# Varying a minibinder against a bacterial DUF4242 protein

Our target was a bacterial DUF4242 domain-containing protein, with this sequence: MGKYMIETPHAAVDCRLIINQLHSQGYLYNFEWGCADGVHCGWAIVEAESEEQARMIVPSIVRKDARVVRLLKFDVDEAGEIHPF

And here is the 93-residue minibinder we started from: NKKEREEKEKLKMLKDELQFAANLFKKYIENPGDPEYLIKGAKVIISVLDEPAPKEIVKEIRELLEKIKKKGYPKEVEELVKEADRKIDILLN

Predicted structure:
């Protein structure tokens, strides 16, 4: 399992379809939206077994335009050394 | 195994997406004065991957689209309907 950021830019005319489809799949509430600022994009952080599995969450109409990025967290120990966790 | 689980999940997501499109076509048949259901259903179908699809849902979508053609639809959506038809042919073969 990994943690992935999903970024789904889309045309304004497709926004309702994308939202309704995500709702139907049970993923809608994982997404935050930029529509209030006129940015037609949704963002989600999800856990998935792979980048491909995470990308499959995105409705097909915008899947090719989606950016899916594997996420890490970092910690800093007492010696100042940076460690992913 | 992990590869089999991922392929099974991919197939389920494809089936769910096609079912969503089928439901949009059913809504258009119930309310043909609003072409949005037809437009949205067609867009979803056109966008799905050219991968093996469950034939039963694809055949259902074919039957629904044939019903829609018989009832008629606005000329401005004709090109979307033609593209959806071509995609359905691909998914059936």
């Amino acid at each position: 399992m990994g943690k992935y950021m999903i970024e789904t830019p889309h045309a304004a005319v497709d926004c309702r379809l994308i939202i309704n489809q995500l709702h139907s799949q049970g993923y809608l509430y994982n997404f935050e939206w930029g529509c209030a600022d006129g940015v037609h994009c949704g963002w989600a952080i999800v856990e998935a077994e792979s980048e491909e599995q995470a990308r499959m969450i995105v409705p097909s109409i915008v899947r090719k335009d989606a950016r899916v990025v594997r996420l890490l967290k970092f910690d800093v120990d007492e010696a100042g050394e940076i460690h992913p966790f | 195994n992990k590869k089999e689980r991922e392929e099974k999940e991919k197939l389920k997501m494809l089936k769910d997406e096609l079912q969503f499109a089928a439901n949009l076509f059913k809504k258009y048949i119930e309310n043909p004065g609003d072409p949005e259901y037809l437009i949205k259903g067609a867009k979803v179908i056109i966008s799905v991957l050219d991968e093996p699809a469950p034939k039963e849902i694809v055949k259902e979508i074919r039957e629904l689209l044939e019903k829609i053609k018989k009832k008629g639809y606005p000329k401005e959506v004709e090109e979307l309907v033609k593209e959806a038809d071509r995609k359905i042919d691909i998914l059936l073969n």

Let's get our bearings on the site. The binder laid two helices across a mostly helical surface, where the target offered hydrophobic side chains, L17, M56 and I61, among polar ones such as Q21 and S60 and charged ones such as D14, E49 and R63.

Each trial made one mutation in the best design so far and was compared with that design. Keep in mind that the structures, and every verdict on binding, were computed rather than measured.

## Trial 1: V48K

With V48K in place, predicted binding was far weaker than for the starting design. V48 sat in a binder loop and only grazed the target's S60. The lysine variant could not be placed reliably on the target, so we had no new contacts to inspect. Perhaps a long, charged side chain disturbed the loop's shape. Valine stayed.

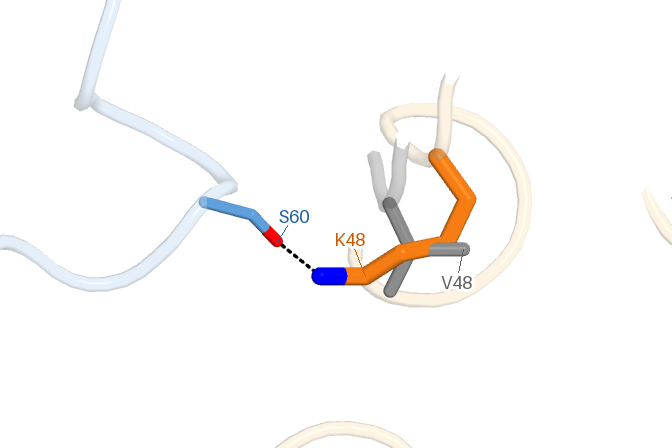
V48K beside the target's S60, with the old side chain in gray, the new one in orange and target residues in blue. Dashes in these pictures mark polar contacts in a single prediction; the text follows the consensus of the predictions, so the two can differ.

## Trial 2: L49Y

The L49Y variant was predicted to associate about as readily as the starting design. We were one step along the same binder loop, and neither leucine nor tyrosine made lasting contact with the target. The ring apparently found nothing to hold, and leucine was kept.

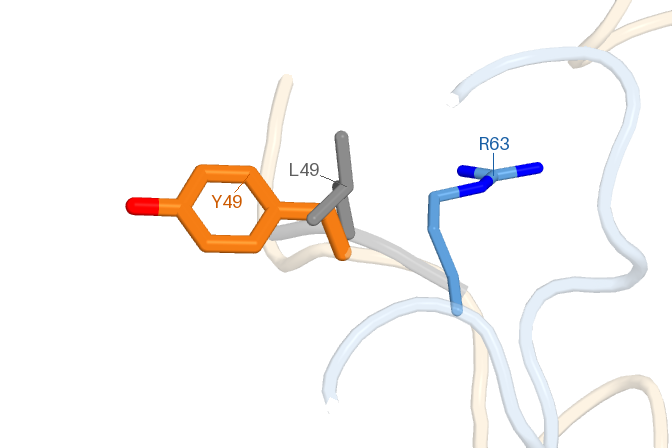
L49Y, shown with the target's R63.

## Trial 3: D16K

In this binder, D16K was predicted to boost binding. The aspartate, on the binder's first helix, had no stable partner across the interface, while the lysine just reached the target's Q25. Such a light touch hardly explained the gain, although lysine's length and hydrogen-bond donors may have suited this polar spot. D16K was carried forward.

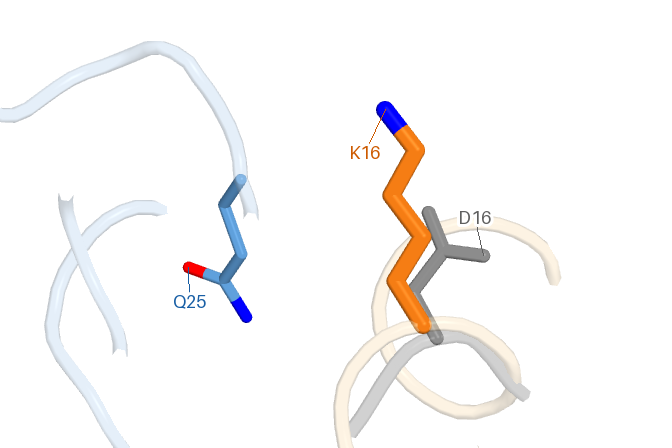
D16K and the target's Q25.

## Trial 4: L24E

With L24E in place, computed binding was weaker than for the best design so far. This first-helix leucine had brushed the target's L17, and glutamate made no persistent contact. Elsewhere, the binder's K43 settled against L17, while its F20 lost the target's S24. A negative charge may have been unwelcome so near a hydrophobic patch. The mutation was dropped.

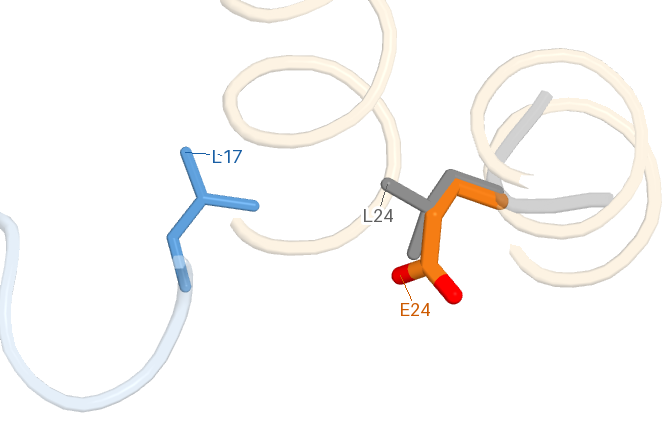
L24E, shown with the target's L17.

## Trial 5: F20K

The F20K variant was predicted to associate far less readily than the best design so far. Think about what that phenylalanine had been doing: from the binder's first helix, it lay against the target's L17, N20, Q21 and S24. With lysine, no trustworthy arrangement of the complex emerged. A flexible, charged chain was presumably a poor substitute for a broad, nonpolar ring, and F20 remained.

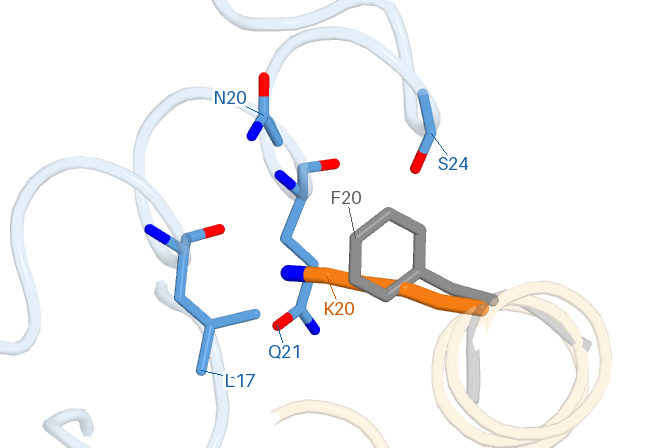
The F20K variant laid onto the earlier design's pose, with the target's L17, N20, Q21 and S24.

## Trial 6: K40F

On the binder's second helix, K40F strengthened predicted binding. Lysine had rested on the target's L17; phenylalanine kept that contact and added the neighboring R16. The binder's E36 also formed a salt bridge with R16. Notice that this one swap both added a ring and removed a positive charge near an arginine, so relief from repulsion could have been enough to explain the gain. K40F joined D16K in the best design so far.

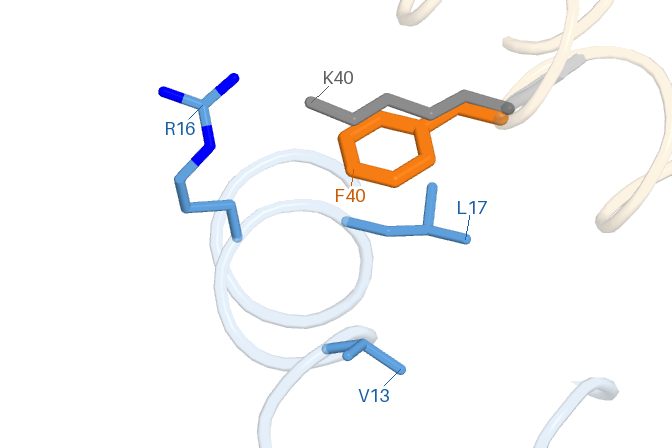
K40F with the target's V13, R16 and L17.

## Trial 7: F20Y

With F20Y in place, modelled binding was weaker than for the best design so far. Back on the binder's first helix, the difference was a single hydroxyl group. Yet tyrosine held on to only Q21 and S24 of the target, giving up L17 and N20. Accommodating the hydroxyl probably shifted the ring off part of its seat. Phenylalanine was retained.

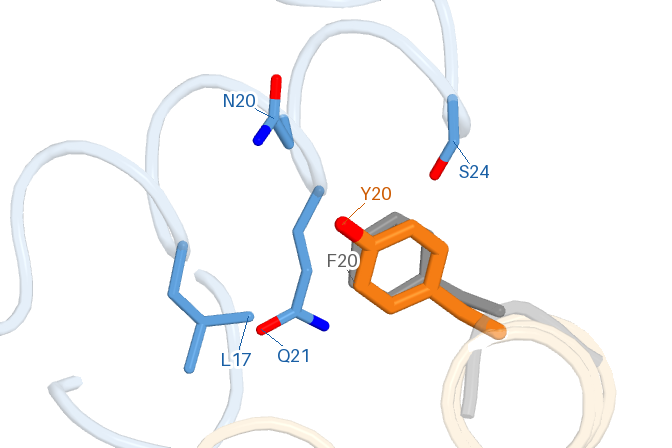
F20Y with the target's L17, N20, Q21 and S24.

## Trial 8: M13W

The M13W variant was expected to bind far less readily than the best design so far. Methionine, on the first helix, had leaned on the target's Q25 and M56. Tryptophan touched both and reached Y27 and I57 as well, so the contacts alone did not account for the loss. My reading is that the rigid double ring crowded a space where methionine could bend to fit. M13 stayed.

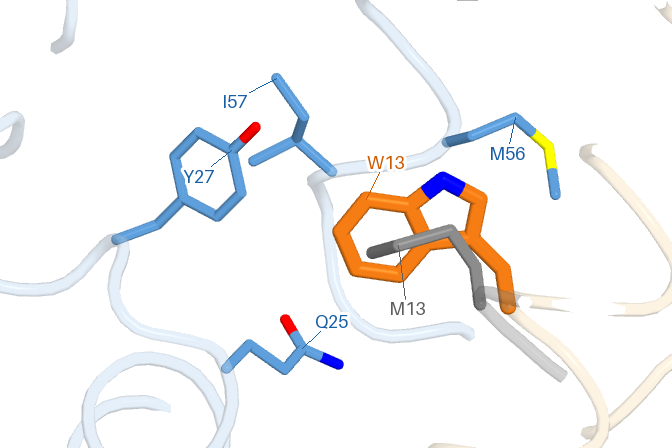
M13W among the target's Q25, Y27, M56 and I57.

## Trial 9: E36D

In this binder, E36D reduced predicted binding. The second-helix glutamate had formed a salt bridge with the target's R16, and aspartate kept the bridge while also pressing against that arginine. No missing contact explained the result. Being one carbon shorter, aspartate may have met its partner in a more strained geometry. The glutamate was kept.

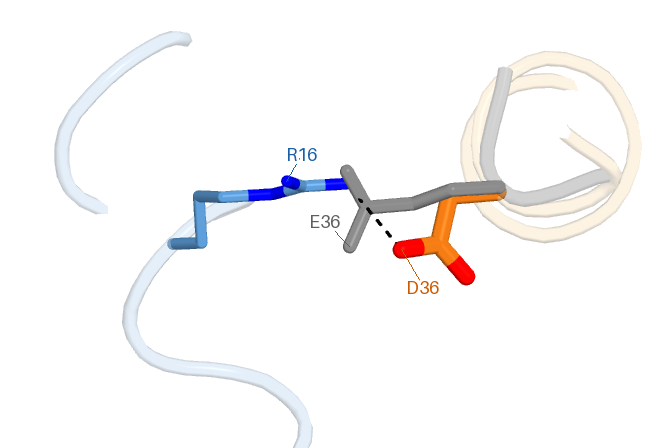
E36D and the target's R16.

## Trial 10: E9F

With E9F in place, predicted binding was stronger than for the best design so far. Glutamate, early in the binder's first helix, had only skimmed the target's Q53. Phenylalanine nestled against Q53, M56 and I57, plausibly covering a hydrophobic surface that a carboxylate could not use.

Other binder residues gained contacts too: M13 met the target's Y27, L49 reached its M56, and K16 made a hydrogen bond to the backbone of its Q25. E9F was carried forward with D16K and K40F.

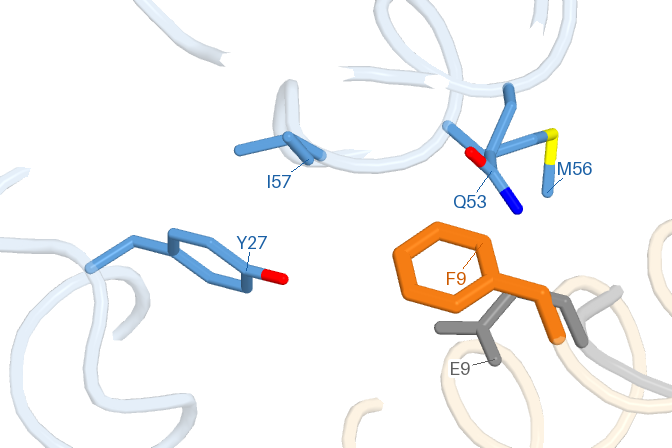
E9F with the target's Y27, Q53, M56 and I57.

## Trial 11: E6H

The E6H variant was predicted to associate about as readily as the best design so far. Near the start of the binder's first helix, glutamate had been hydrogen-bonded to the target's S50, whereas histidine lay against the target's E52. That looked like an even trade at the edge of the site, and E6 remained.

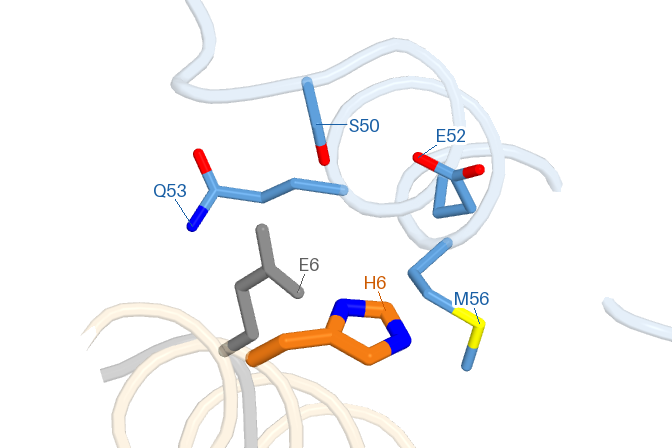
E6H with the target's S50, E52, Q53 and M56.

## Trial 12: L24Y

Here, L24Y left computed binding essentially unchanged. By this stage the first-helix leucine had no consistent contact with the target, and tyrosine added a hydrogen bond to the target's N20. Why no benefit? An exposed hydrogen bond often just replaces one made with water, which may have happened here. Leucine stayed.

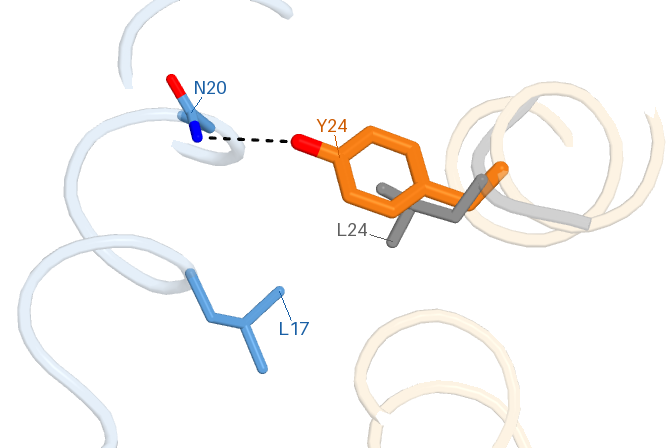
L24Y with the target's L17 and N20.

## Trial 13: K10E

With K10E in place, predicted binding was about the same as for the best design so far. Both side chains reached from the first helix to the target's M56, although the binder's L49 lost its own contact with that methionine. Since reversing the charge made so little difference, the contact probably relied on the carbon stem that both residues share. K10 was retained.

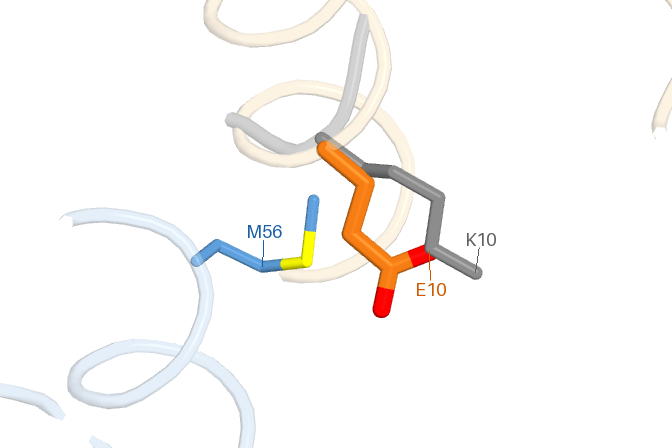
K10E beside the target's M56.

## Trial 14: K43F

The K43F variant was predicted to associate less readily than the best design so far. This second-helix lysine had done two jobs, forming a salt bridge with the target's D14 and lying against its I61. Phenylalanine lost the bridge and scarcely reached I61, and the binder's F40 came away from the target's R16. So the swap that had helped one helical turn earlier was costly here, probably because this lysine had an acidic partner. K43 stayed.

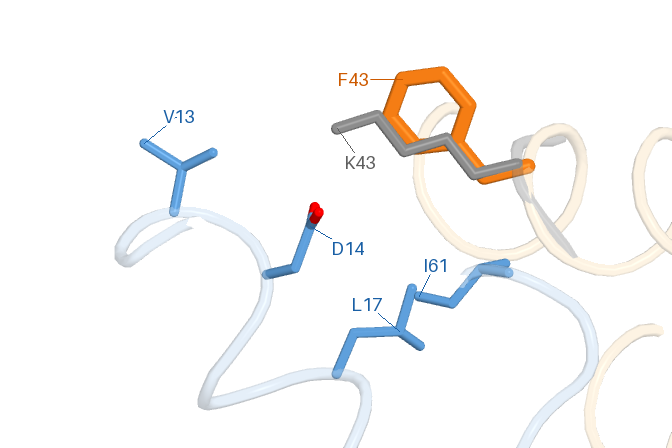
K43F with the target's V13, D14, L17 and I61.

## Trial 15: F40M

In this binder, F40M did not appreciably alter predicted binding. Methionine still reached from the second helix to the target's L17, but it let go of R16, and the salt bridge from the binder's E36 to that arginine disappeared too. Those contacts therefore seemed dispensable with another uncharged residue at position 40. Phenylalanine was kept.

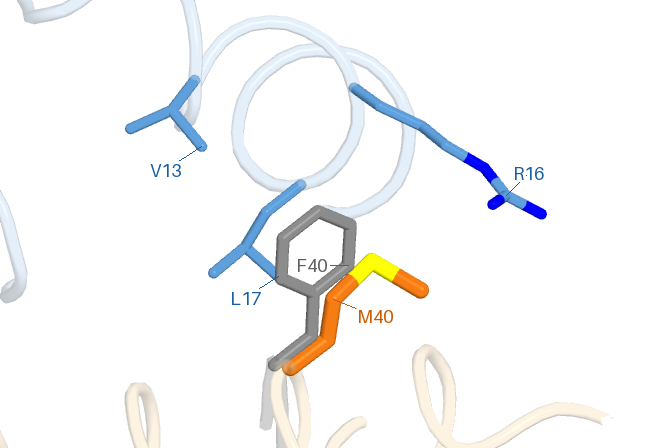
F40M with the target's V13, R16 and L17.

## Trial 16: E17Q

With E17Q in place, modelled binding was far weaker than for the best design so far. This first-helix glutamate had anchored a polar network on the target, with hydrogen bonds to Q21 and to the side chain and backbone of S60, plus a salt bridge with R63. Glutamine instead made hydrogen bonds to Q25 and R63.

The binder's S47 picked up a hydrogen bond to S60, but its M13 and K16 lost contacts with Q25, and its F40 lost the target's R16. Glutamine is nearly the same size as glutamate, so the likely requirement was the negative charge and its paired acceptor oxygens. E17 remained.

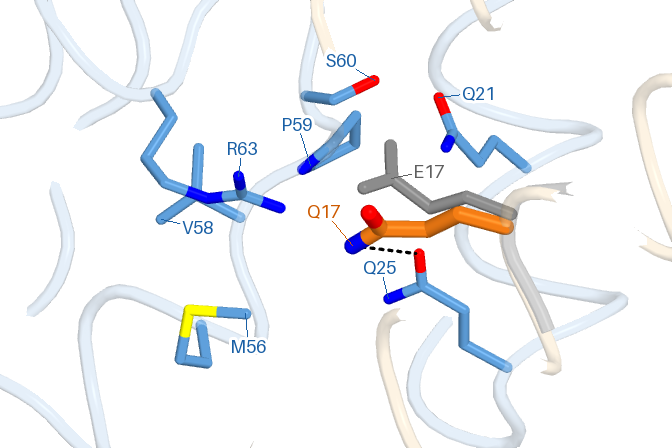
E17Q with nearby target residues, including Q21, Q25, S60 and R63.

## Trial 17: F40Q

The F40Q variant was predicted to associate about as readily as the best design so far. Glutamine kept the second helix's contact with the target's L17, but not with R16. The binder's E36 also lost its bridge to R16, and its K43 left the target's I61. With even a polar residue matching phenylalanine, the earlier gain at this position most plausibly came from removing lysine's charge. F40 stayed.

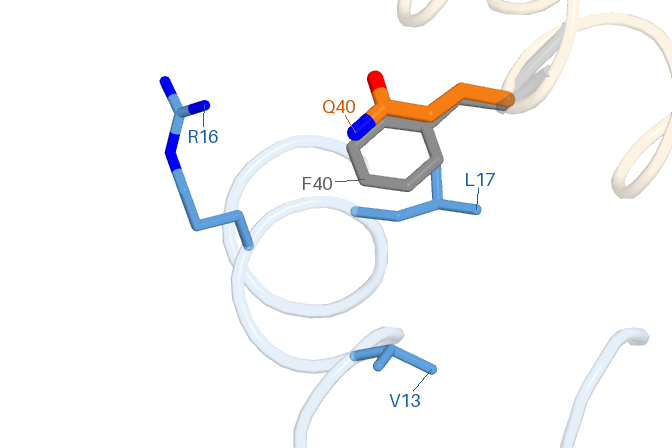
F40Q with the target's V13, R16 and L17.

## What this target wants from a binder

So where did we end up? The best design overall was E9F+D16K+K40F, which had a confidently modelled interface and was predicted to bind far better than the start.

Here is its sequence: NKKEREEKFKLKMLKKELQFAANLFKKYIENPGDPEYLIFGAKVIISVLDEPAPKEIVKEIRELLEKIKKKGYPKEVEELVKEADRKIDILLN

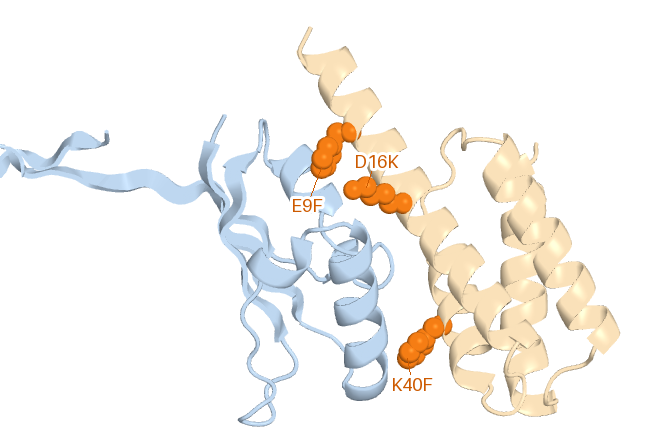
The whole final complex, with the target in pale blue, the binder in pale orange and the side chains of E9F+D16K+K40F as orange spheres.

Let me leave you with the pattern. On the binder's first helix, the predictions favored a glutamate at 17, engaging the target's Q21, S60 and R63, flanked by two phenylalanines: one at 9 against the target's M56 and I57, and one at 20 against its stretch from L17 to S24. They also preferred a flexible methionine at 13 and a lysine at 16, both reaching the target's Q25.

On the second helix, they favored charges suited to their neighbors: lysine at 43 opposite the target's D14, glutamate over aspartate at 36, and an uncharged residue at 40, resting on the target's L17 near R16. Binder positions 6, 10 and 49 each tolerated the one substitution tried.

And what should you avoid? The predictions went against lysine at binder positions 20 or 48, glutamate at 24, and neutral replacements for E17 or K43. They also disfavored extra bulk where the fit already seemed close, whether a tryptophan at 13 or just one more hydroxyl at 20.